Interface substitutions in a minibinder against a clostridial nucleotidyl transferase domain protein

The starting design was a helical minibinder of 81 residues, modelled against a polymerase nucleotidyl transferase domain-containing protein from Clostridia.

Target sequence, possibly a single domain of the protein: MDEKIIYSMAKRIEEKFNPEKIIVFGSWAKGEAGPNSDVDILVIMDCAREKKRQMQVAIRKELREFKVPKDVIVASLSDINKHKDSWWTVYHPALKEGVVMYER

Starting binder sequence: SRAMELFNEALRLLKEIIELDRDAFYKNSRNLVEAYEMMEDIEGGKYGENEEEEMEKLIKRLEDVIKSIEEDIERALKRLQ

In silico complex, binder last:
């Protein structure tokens, strides 16, 4: 996996959406990525819960030109405050094991 | 309730898959969070007259998550053979 592409994606998200934080997590962040592994990206935004899906779609559309498998998850600040310590949520391992690519 | 029983079954399966396939865990965890949010909204009275319809949607969503996790576990176990 070309690491430069991951940084470029994070920069594009920062520039277009001005999020609170961008975290890359999952197998890539743990150094366990295989050839078919997605780059898992958590984007933390100050947005209403109703807007999360819309923002997720917008971000995925913006990243279409990057030729790597990727999965984008948008979390609100409320999601993080509520679930950061809940073992079963995707937010917990992302915050614990992820690599912070951007933080406002 | 039926929704709570399904939610707890999904948690049991998530605990199994997290040790077998982290990517499958992330995918299914995301879907389960969405179902949990629906459950909270229903319990909080958000849907009013539509509560029964939304409960049926929640149950189906939970059943779909459980099926997805079961399939991912089966695939992960086959890789170990």
């Amino acid at each position: 996996m070309d690491e430069k592409i991951i940084y470029s994606m994070a920069k594009r998200i920062e520039e277009k959406f001005n999020p609170e934080k961008i975290i890359v997590f999952g197998s890539w962040a743990k150094g366990e990525a295989g050839p078919n592994s997605d780059v898992d990206i958590l984007v933390i935004m100050d947005c209403a819960r109703e807007k999360k899906r819309q923002m997720q779609v917008a971000i995925r559309k913006e990243l279409r030109e990057f030729k790597v498998p990727k999965d984008v998850i948008v979390a609100s600040l409320s999601d993080i405050n509520k679930h950061k310590d809940s073992w079963w949520t995707v937010y917990h391992p992302a915050l614990k094991e992820g690599v912070v690519m951007y933080e406002r | 309730s039926r929704a709570m029983e399904l939610f707890n079954e999904a948690l049991r399966l998530l605990k199994e898959i997290i040790e077998l396939d982290r990517d499958a865990f992330y995918k299914n965890s995301r879907n389960l969070v969405e179902a949990y949010e629906m459950m909270e909204d229903i319990e909080g009275g958000k849907y009013g007259e539509n509560e029964e319809e939304e409960m049926e949607k929640l149950i189906k969503r939970l059943e779909d998550v459980i099926k997805s996790i079961e399939e991912d576990i089966e695939r992960a176990l086959k890789r170990l053979q």

All structures and binding outcomes described here were predicted by computer, and none was measured.

The binder's second helix supplied most of the interface. Its F25, L32, V33 and Y36, joined by F7 and L11 from the first helix, surrounded the target loop residue W88, while binder L14 and K15 lay against the neighbouring W87. Binder S29 hydrogen-bonded to the target backbone at W88 and V90, and binder Y26 rested on target F25, G26, V90 and P93. Charged residues added a mixture of salt bridges and close approaches between like charges. Each round was built on, and compared with, the best design so far, termed the parent sequence.

1. S29->A/E37->Y was predicted to bind far worse than the starting design. Alanine lacked the hydroxyl with which S29 could bond to the target backbone, and tyrosine lacked the charge that had paired E37 with target K52. The variant could not be placed reliably on the target, so its new contacts were unknown, and either loss may have contributed.

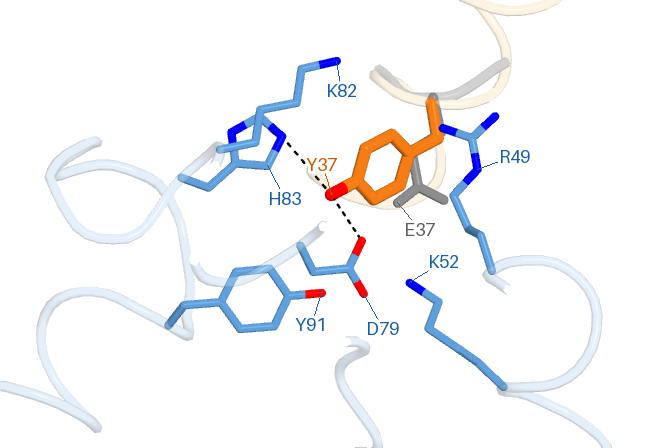
Binder E37->Y near target R49, K52 and D79, with the old side chain in gray, the new one in orange and target residues in blue. Here and below, any dashes link polar atoms that lie close in one sampled model; the discussion ignores those that don't recur across predictions.

2. With S29->A/R30->Q, predicted affinity fell steeply. In the parent sequence, R30 of the second helix formed a salt bridge with target D71 and lay against I73, but the variant had no dependable binding mode. The recurrence of S29->A cast suspicion on the loss of the serine's hydrogen bonds, although that substitution was not tested alone.

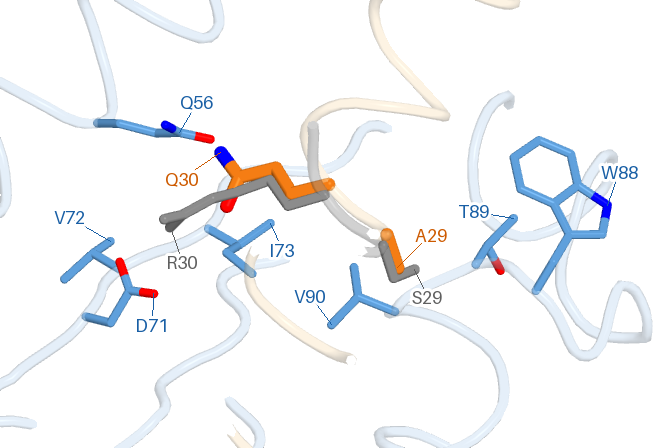
Binder S29->A/R30->Q beside target D71, I73, W88 and V90.

3. D23->K/V33->L was predicted to bind far better and became the parent sequence. Binder D23 had sat close to the similarly charged target D40, whereas K23 formed salt bridges with target D38, D40 and D71. Further along the second helix, V33 had touched target W88 and T89; the longer leucine kept W88 and reached H83 and Y91. Binder L11 also gained contact with target W87. Both charge complementarity and fuller hydrophobic packing plausibly helped, in unknown proportions.

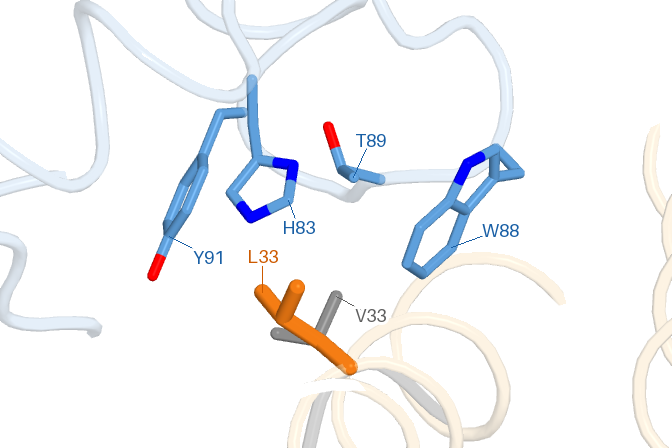
Binder V33->L among target H83, W88, T89 and Y91.

4. Y26->V/S29->Y was predicted to be severely damaging, and no credible complex emerged. Valine was probably too short to replace the ring that had covered target F25, G26, D40 and V90. At binder position 29, tyrosine introduced considerable bulk where serine had approached the target backbone closely enough to hydrogen-bond.

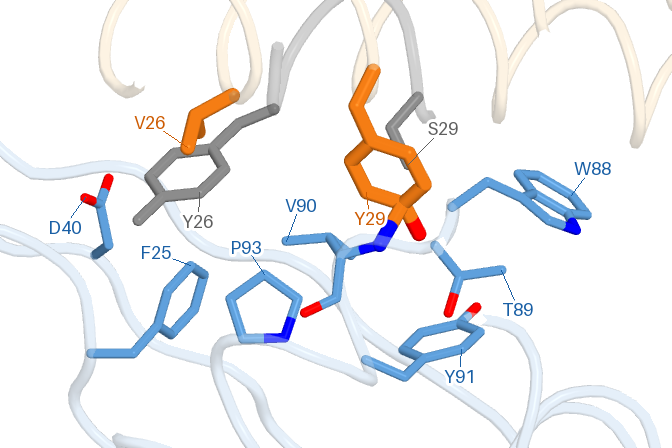
Binder Y26->V/S29->Y with target F25, D40, W88 and V90.

5. Predicted affinity dropped sharply with F25->I/Y26->F. Binder F25 had lain against target W88 and P93, but isoleucine only grazed W87. Binder F26 retained target F25 and G26 and met P93, while giving up D40 and V90. Nearby, binder K23 lost its salt bridges to target D38 and D40, suggesting that even conservative substitutions here could unsettle neighbouring interactions.

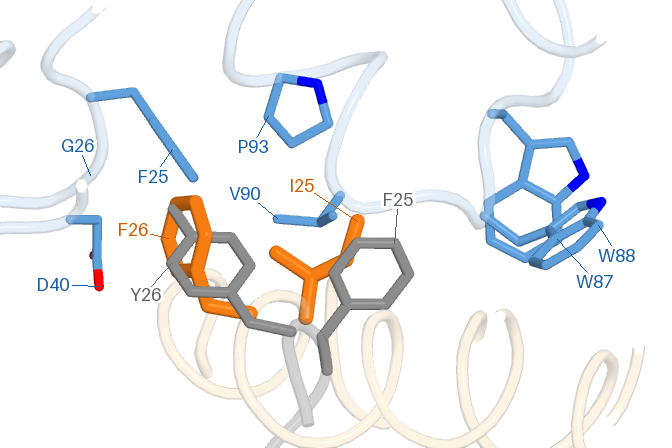
Binder F25->I/Y26->F near target F25, G26, D40, W87 and W88.

6. The F7->M/K46->A variant was predicted to bind worse. In the first helix, F7 had leaned on target W88, whereas the more flexible methionine found no lasting contact. Alanine at loop position 46 removed a positive charge near target R49 and likewise stayed clear of the target. Any relief of repulsion was apparently too small to offset the lost aromatic packing.

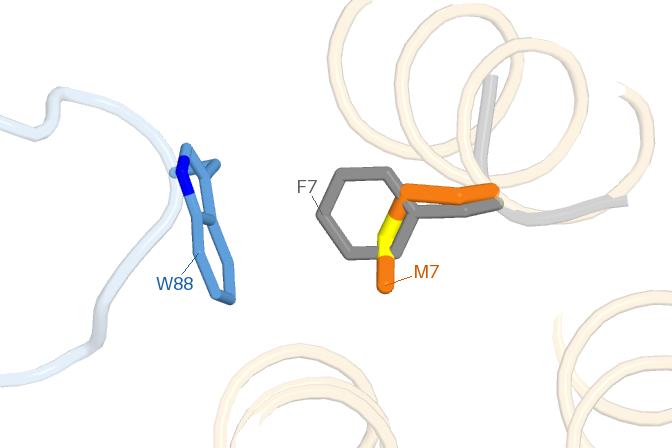
Binder F7->M next to target W88.

7. I18->Q/R30->Q raised predicted affinity, and both substitutions were carried forward. In the first helix, I18 had made no persistent contact, and Q18 merely brushed target W87. Binder R30, by now without its salt bridge to target D71, had touched I73 and V90; glutamine kept only I73. These local changes hardly explained the gain. It may have arisen elsewhere, since binder N31 acquired a hydrogen bond to target R53, binder E37 formed a salt bridge with target R49, and binder L14 shifted from target W87 to W88.

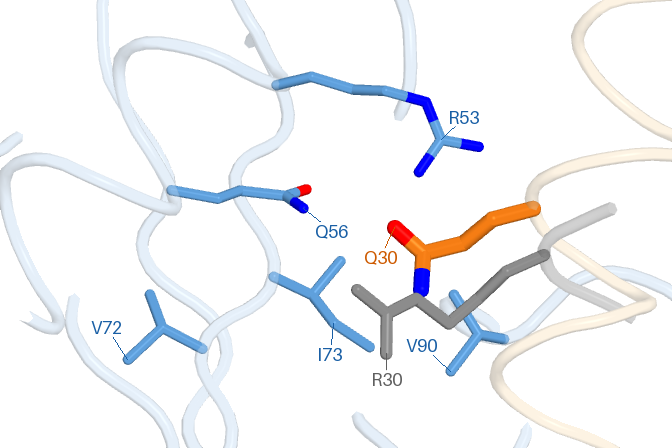
Binder R30->Q with target R53, I73 and V90.

8. R22->W/L33->F was predicted to bind much worse than the new parent sequence. Binder R22 had touched target S27 and paired with E32, despite lying near K30; tryptophan exchanged these for contact with P93. Binder F33 kept the leucine's partners and added target D79 and T89. However, binder K23 lost its bridge to target D71, and binder S29 its packing against target T89 and V90, so the larger rings may have displaced the helix.

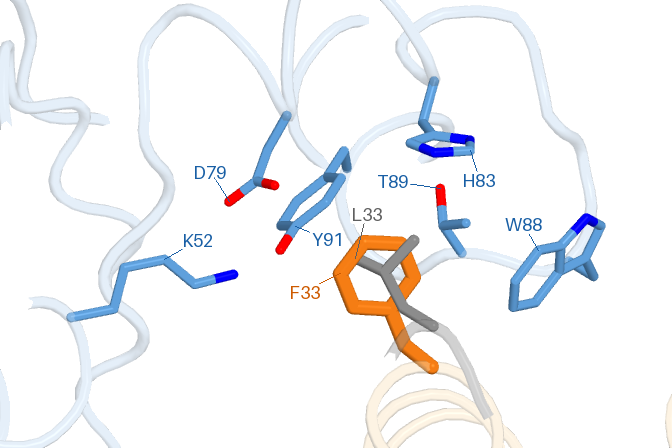
Binder L33->F among target D79, H83, W88, T89 and Y91.

9. L11->T/E37->R was predicted to be damaging. The smaller, more polar T11 still touched target W87 and W88, although binder L14 lost its contact with W88. Reversing the charge at binder position 37 gave a salt bridge to target D79 and a hydrogen bond to Y91, but sacrificed the bridge to R49 and brought a positive charge near K52. On this patch of mixed charge, one repulsion seemed to have been traded for another.

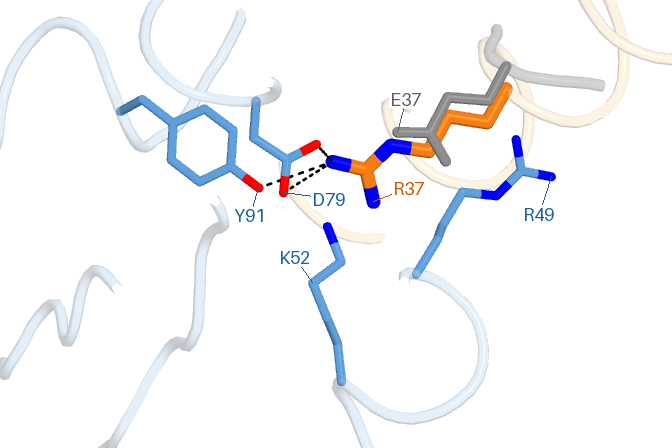
Binder E37->R amid target R49, K52, D79 and Y91.

10. For K23->D/S29->A, the fall in predicted affinity was large. Restoring aspartate at binder position 23 abolished the salt bridges to target D38, D40 and D71 and set a negative charge beside D38 and D40. Binder A29 made only glancing contact with target W88 and V90, without the serine's hydrogen bonds. Both polar anchors were thus removed at once, and their costs could not be separated.

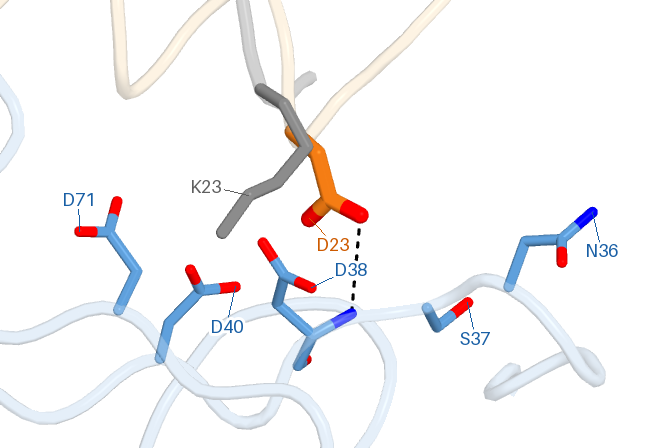
Binder K23->D facing target D38, D40 and D71.

11. F7->Y/F25->Y was predicted to bind far worse. Both binder phenylalanines had rested on target W88. Y7 scarcely reached it, while Y25 stayed in contact and hydrogen-bonded to the target backbone at W88 and T89. Meanwhile, binder L11 lost target W87, binder K23 its bridge to target D40, and binder S29 its packing on target V90. Accommodating the added hydroxyls probably cost more than the new hydrogen bonds returned.

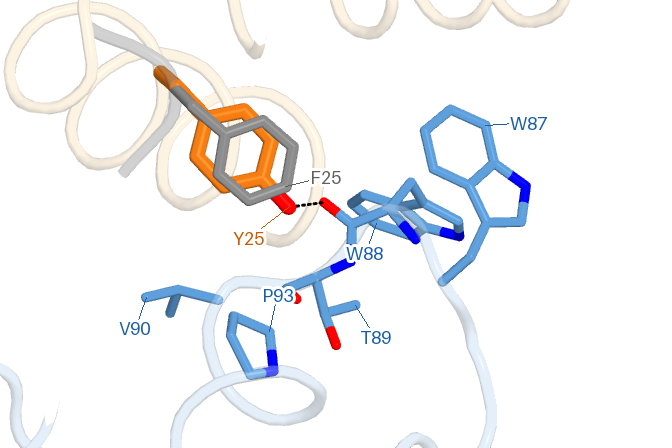
Binder F25->Y alongside target W87, W88, T89 and V90.

12. Y26->G/D41->N lowered predicted affinity greatly and left the binder's position uncertain. Glycine removed the entire side chain that had lain against target F25, D40 and V90, and it also tends to destabilise helices. Asparagine neutralised binder D41, which had paired with target R49 at the far end of the second helix. The missing ring seemed the likelier cause, though it was not isolated.

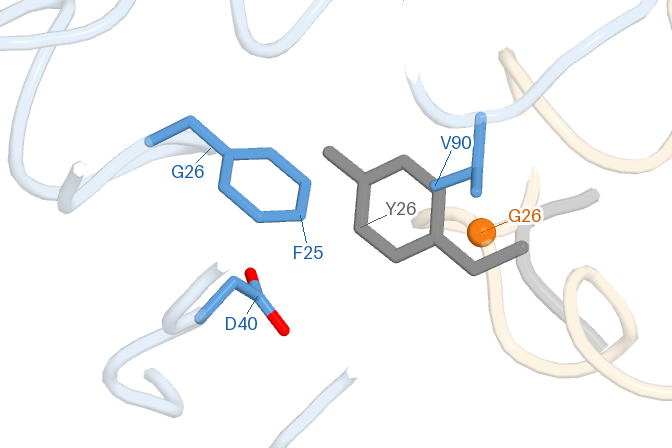
Binder Y26->G, laid onto the parent sequence's pose, with target F25, G26, D40 and V90.

13. F25->L/E40->Y was predicted to be highly damaging. Neither new side chain held a stable contact, whereas binder F25 had pressed against target W88 and binder E40 had formed a salt bridge with target K82. Binder L11 and L14 also lost target W87 and W88, respectively, and binder S29 no longer bonded to the W88 backbone. Together with rounds 5 and 11, this suggested that position 25 suited a flat, wholly nonpolar ring.

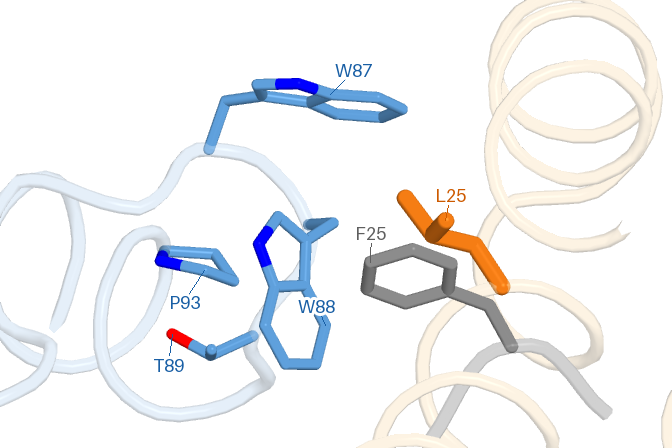
Binder F25->L near target W87, W88, T89 and P93.

14. With L11->Y/S29->Y, the design was predicted to bind much worse, and no trustworthy arrangement was found. Binder L11 had fitted against target W87 and W88, where tyrosine may have been too large. As in round 4, a ring also replaced the serine that bonded to the target backbone, making crowding at position 29 a plausible shared cause.

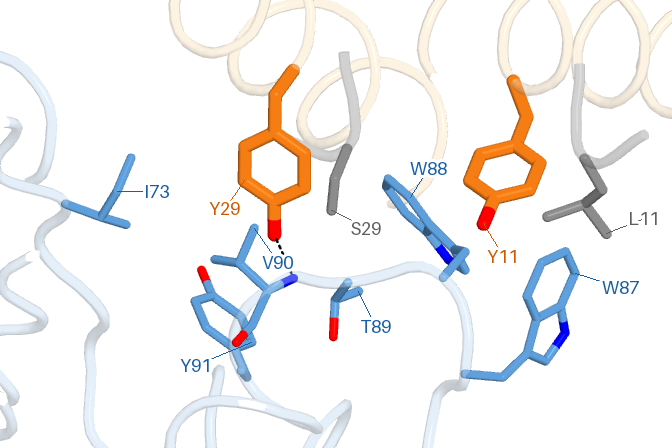
Binder L11->Y/S29->Y with target W87, W88, T89 and V90.

15. Predicted affinity fell with E34->I/E37->W. Binder E34 had formed a salt bridge with target R53, which isoleucine only skimmed, and the hydrogen bond from binder N31 to R53 disappeared too. Binder W37 lay against target R49, as the glutamate had, but could not pair with its charge. Polar interactions with these arginines were apparently surrendered for little new packing.

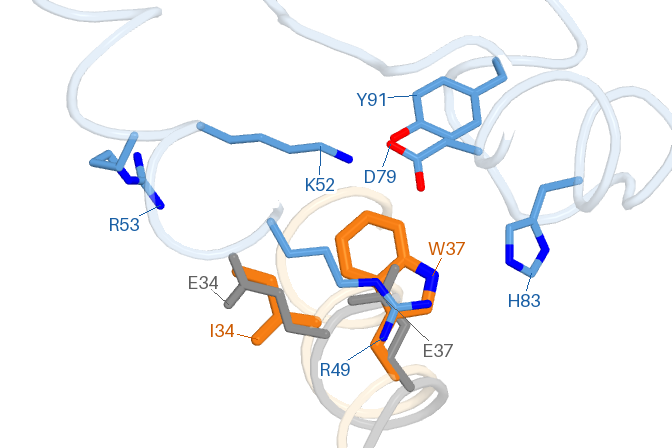
Binder E34->I/E37->W beside target R49, K52, R53 and D79.

16. E37->W/E54->M was predicted to be advantageous and became the parent sequence. This time binder W37 spread across target R49, K52, D79 and H83 and hydrogen-bonded to H83. The salt bridges from binder E37 and D41 to target R49 were lost, but so were the like-charge approaches of binder E37 to target D79 and binder K46 to target R49. Position 54, in the third helix, had no regular target contact before or after. The contrast with round 15 suggested that tryptophan helped when E34 was retained, although an indirect effect of M54 remained possible.

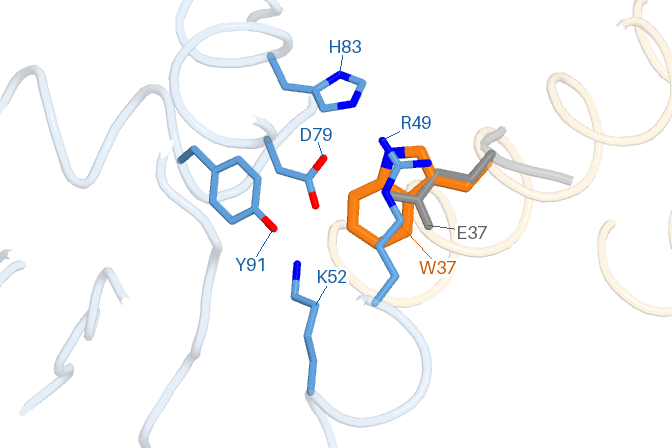
Binder E37->W among target R49, K52, D79, H83 and Y91.

17. K23->I/S29->W brought a steep decline in predicted affinity, with no convincing placement on the target. Isoleucine could not reproduce the lysine's salt bridges to target D38 and D71. Tryptophan, like tyrosine before it, was probably too bulky for the serine's place against target W88, T89 and V90. The parent sequence was retained.

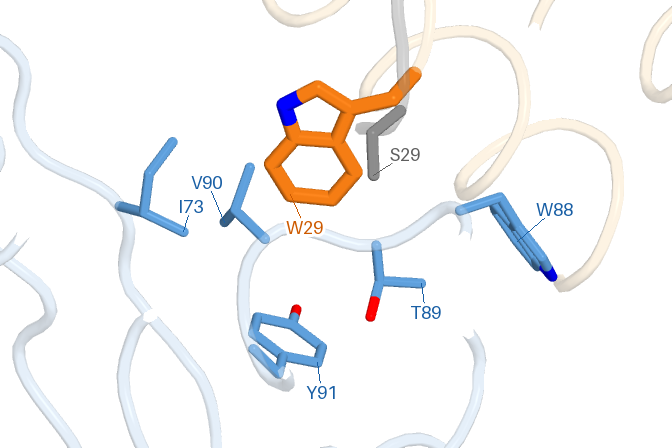
Binder S29->W with target I73, W88, T89, V90 and Y91.

The best design overall came from round 16 and carried I18->Q/D23->K/R30->Q/V33->L/E37->W/E54->M. It was predicted to bind far better than the starting design, and its interface was modelled with confidence.

Final binder sequence: SRAMELFNEALRLLKEIQELDRKAFYKNSQNLLEAYWMMEDIEGGKYGENEEEMMEKLIKRLEDVIKSIEEDIERALKRLQ

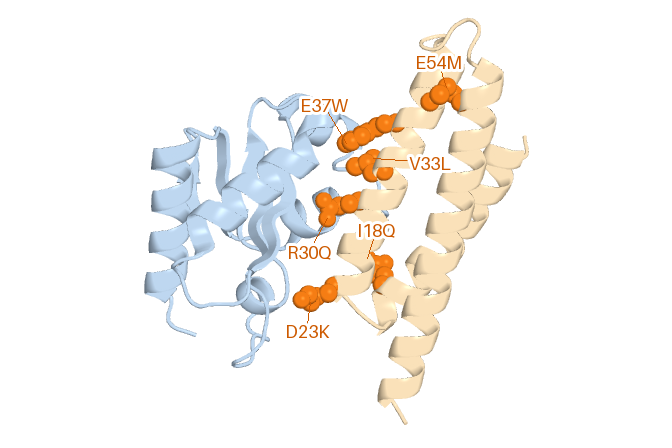
The final complex, with the target in pale blue, the binder in pale orange and side chains that differ from the start as orange spheres.

Because substitutions were made in pairs, preferences at single positions remained inferences. The predictions favoured a largely nonpolar enclosure for target W87 and W88, built from phenylalanines at binder positions 7 and 25 and leucines at 11 and 33, supported by the unvaried L14, L32 and Y36. They also favoured a small hydrogen-bonding serine at 29 against the target backbone, and tyrosine at 26 over target F25, G26, D40 and V90. Around this core, the preferred binder offered lysine at 23 to the target's acidic cluster of D38, D40 and D71, glutamates at 34 and 40 to target R53 and K82, and tryptophan at 37 to the mixed charges beside target H83. Glutamines at 18 and 30 were favoured jointly, for less evident reasons.

The predictions argued against an acidic or hydrophobic residue at binder position 23, alanine or large rings at 29, smaller side chains at 26, and aliphatic or hydroxylated replacements for the phenylalanines. Added bulk or extra hydrogen bonds were also disfavoured where they came at the expense of the contacts made by binder K23 and S29.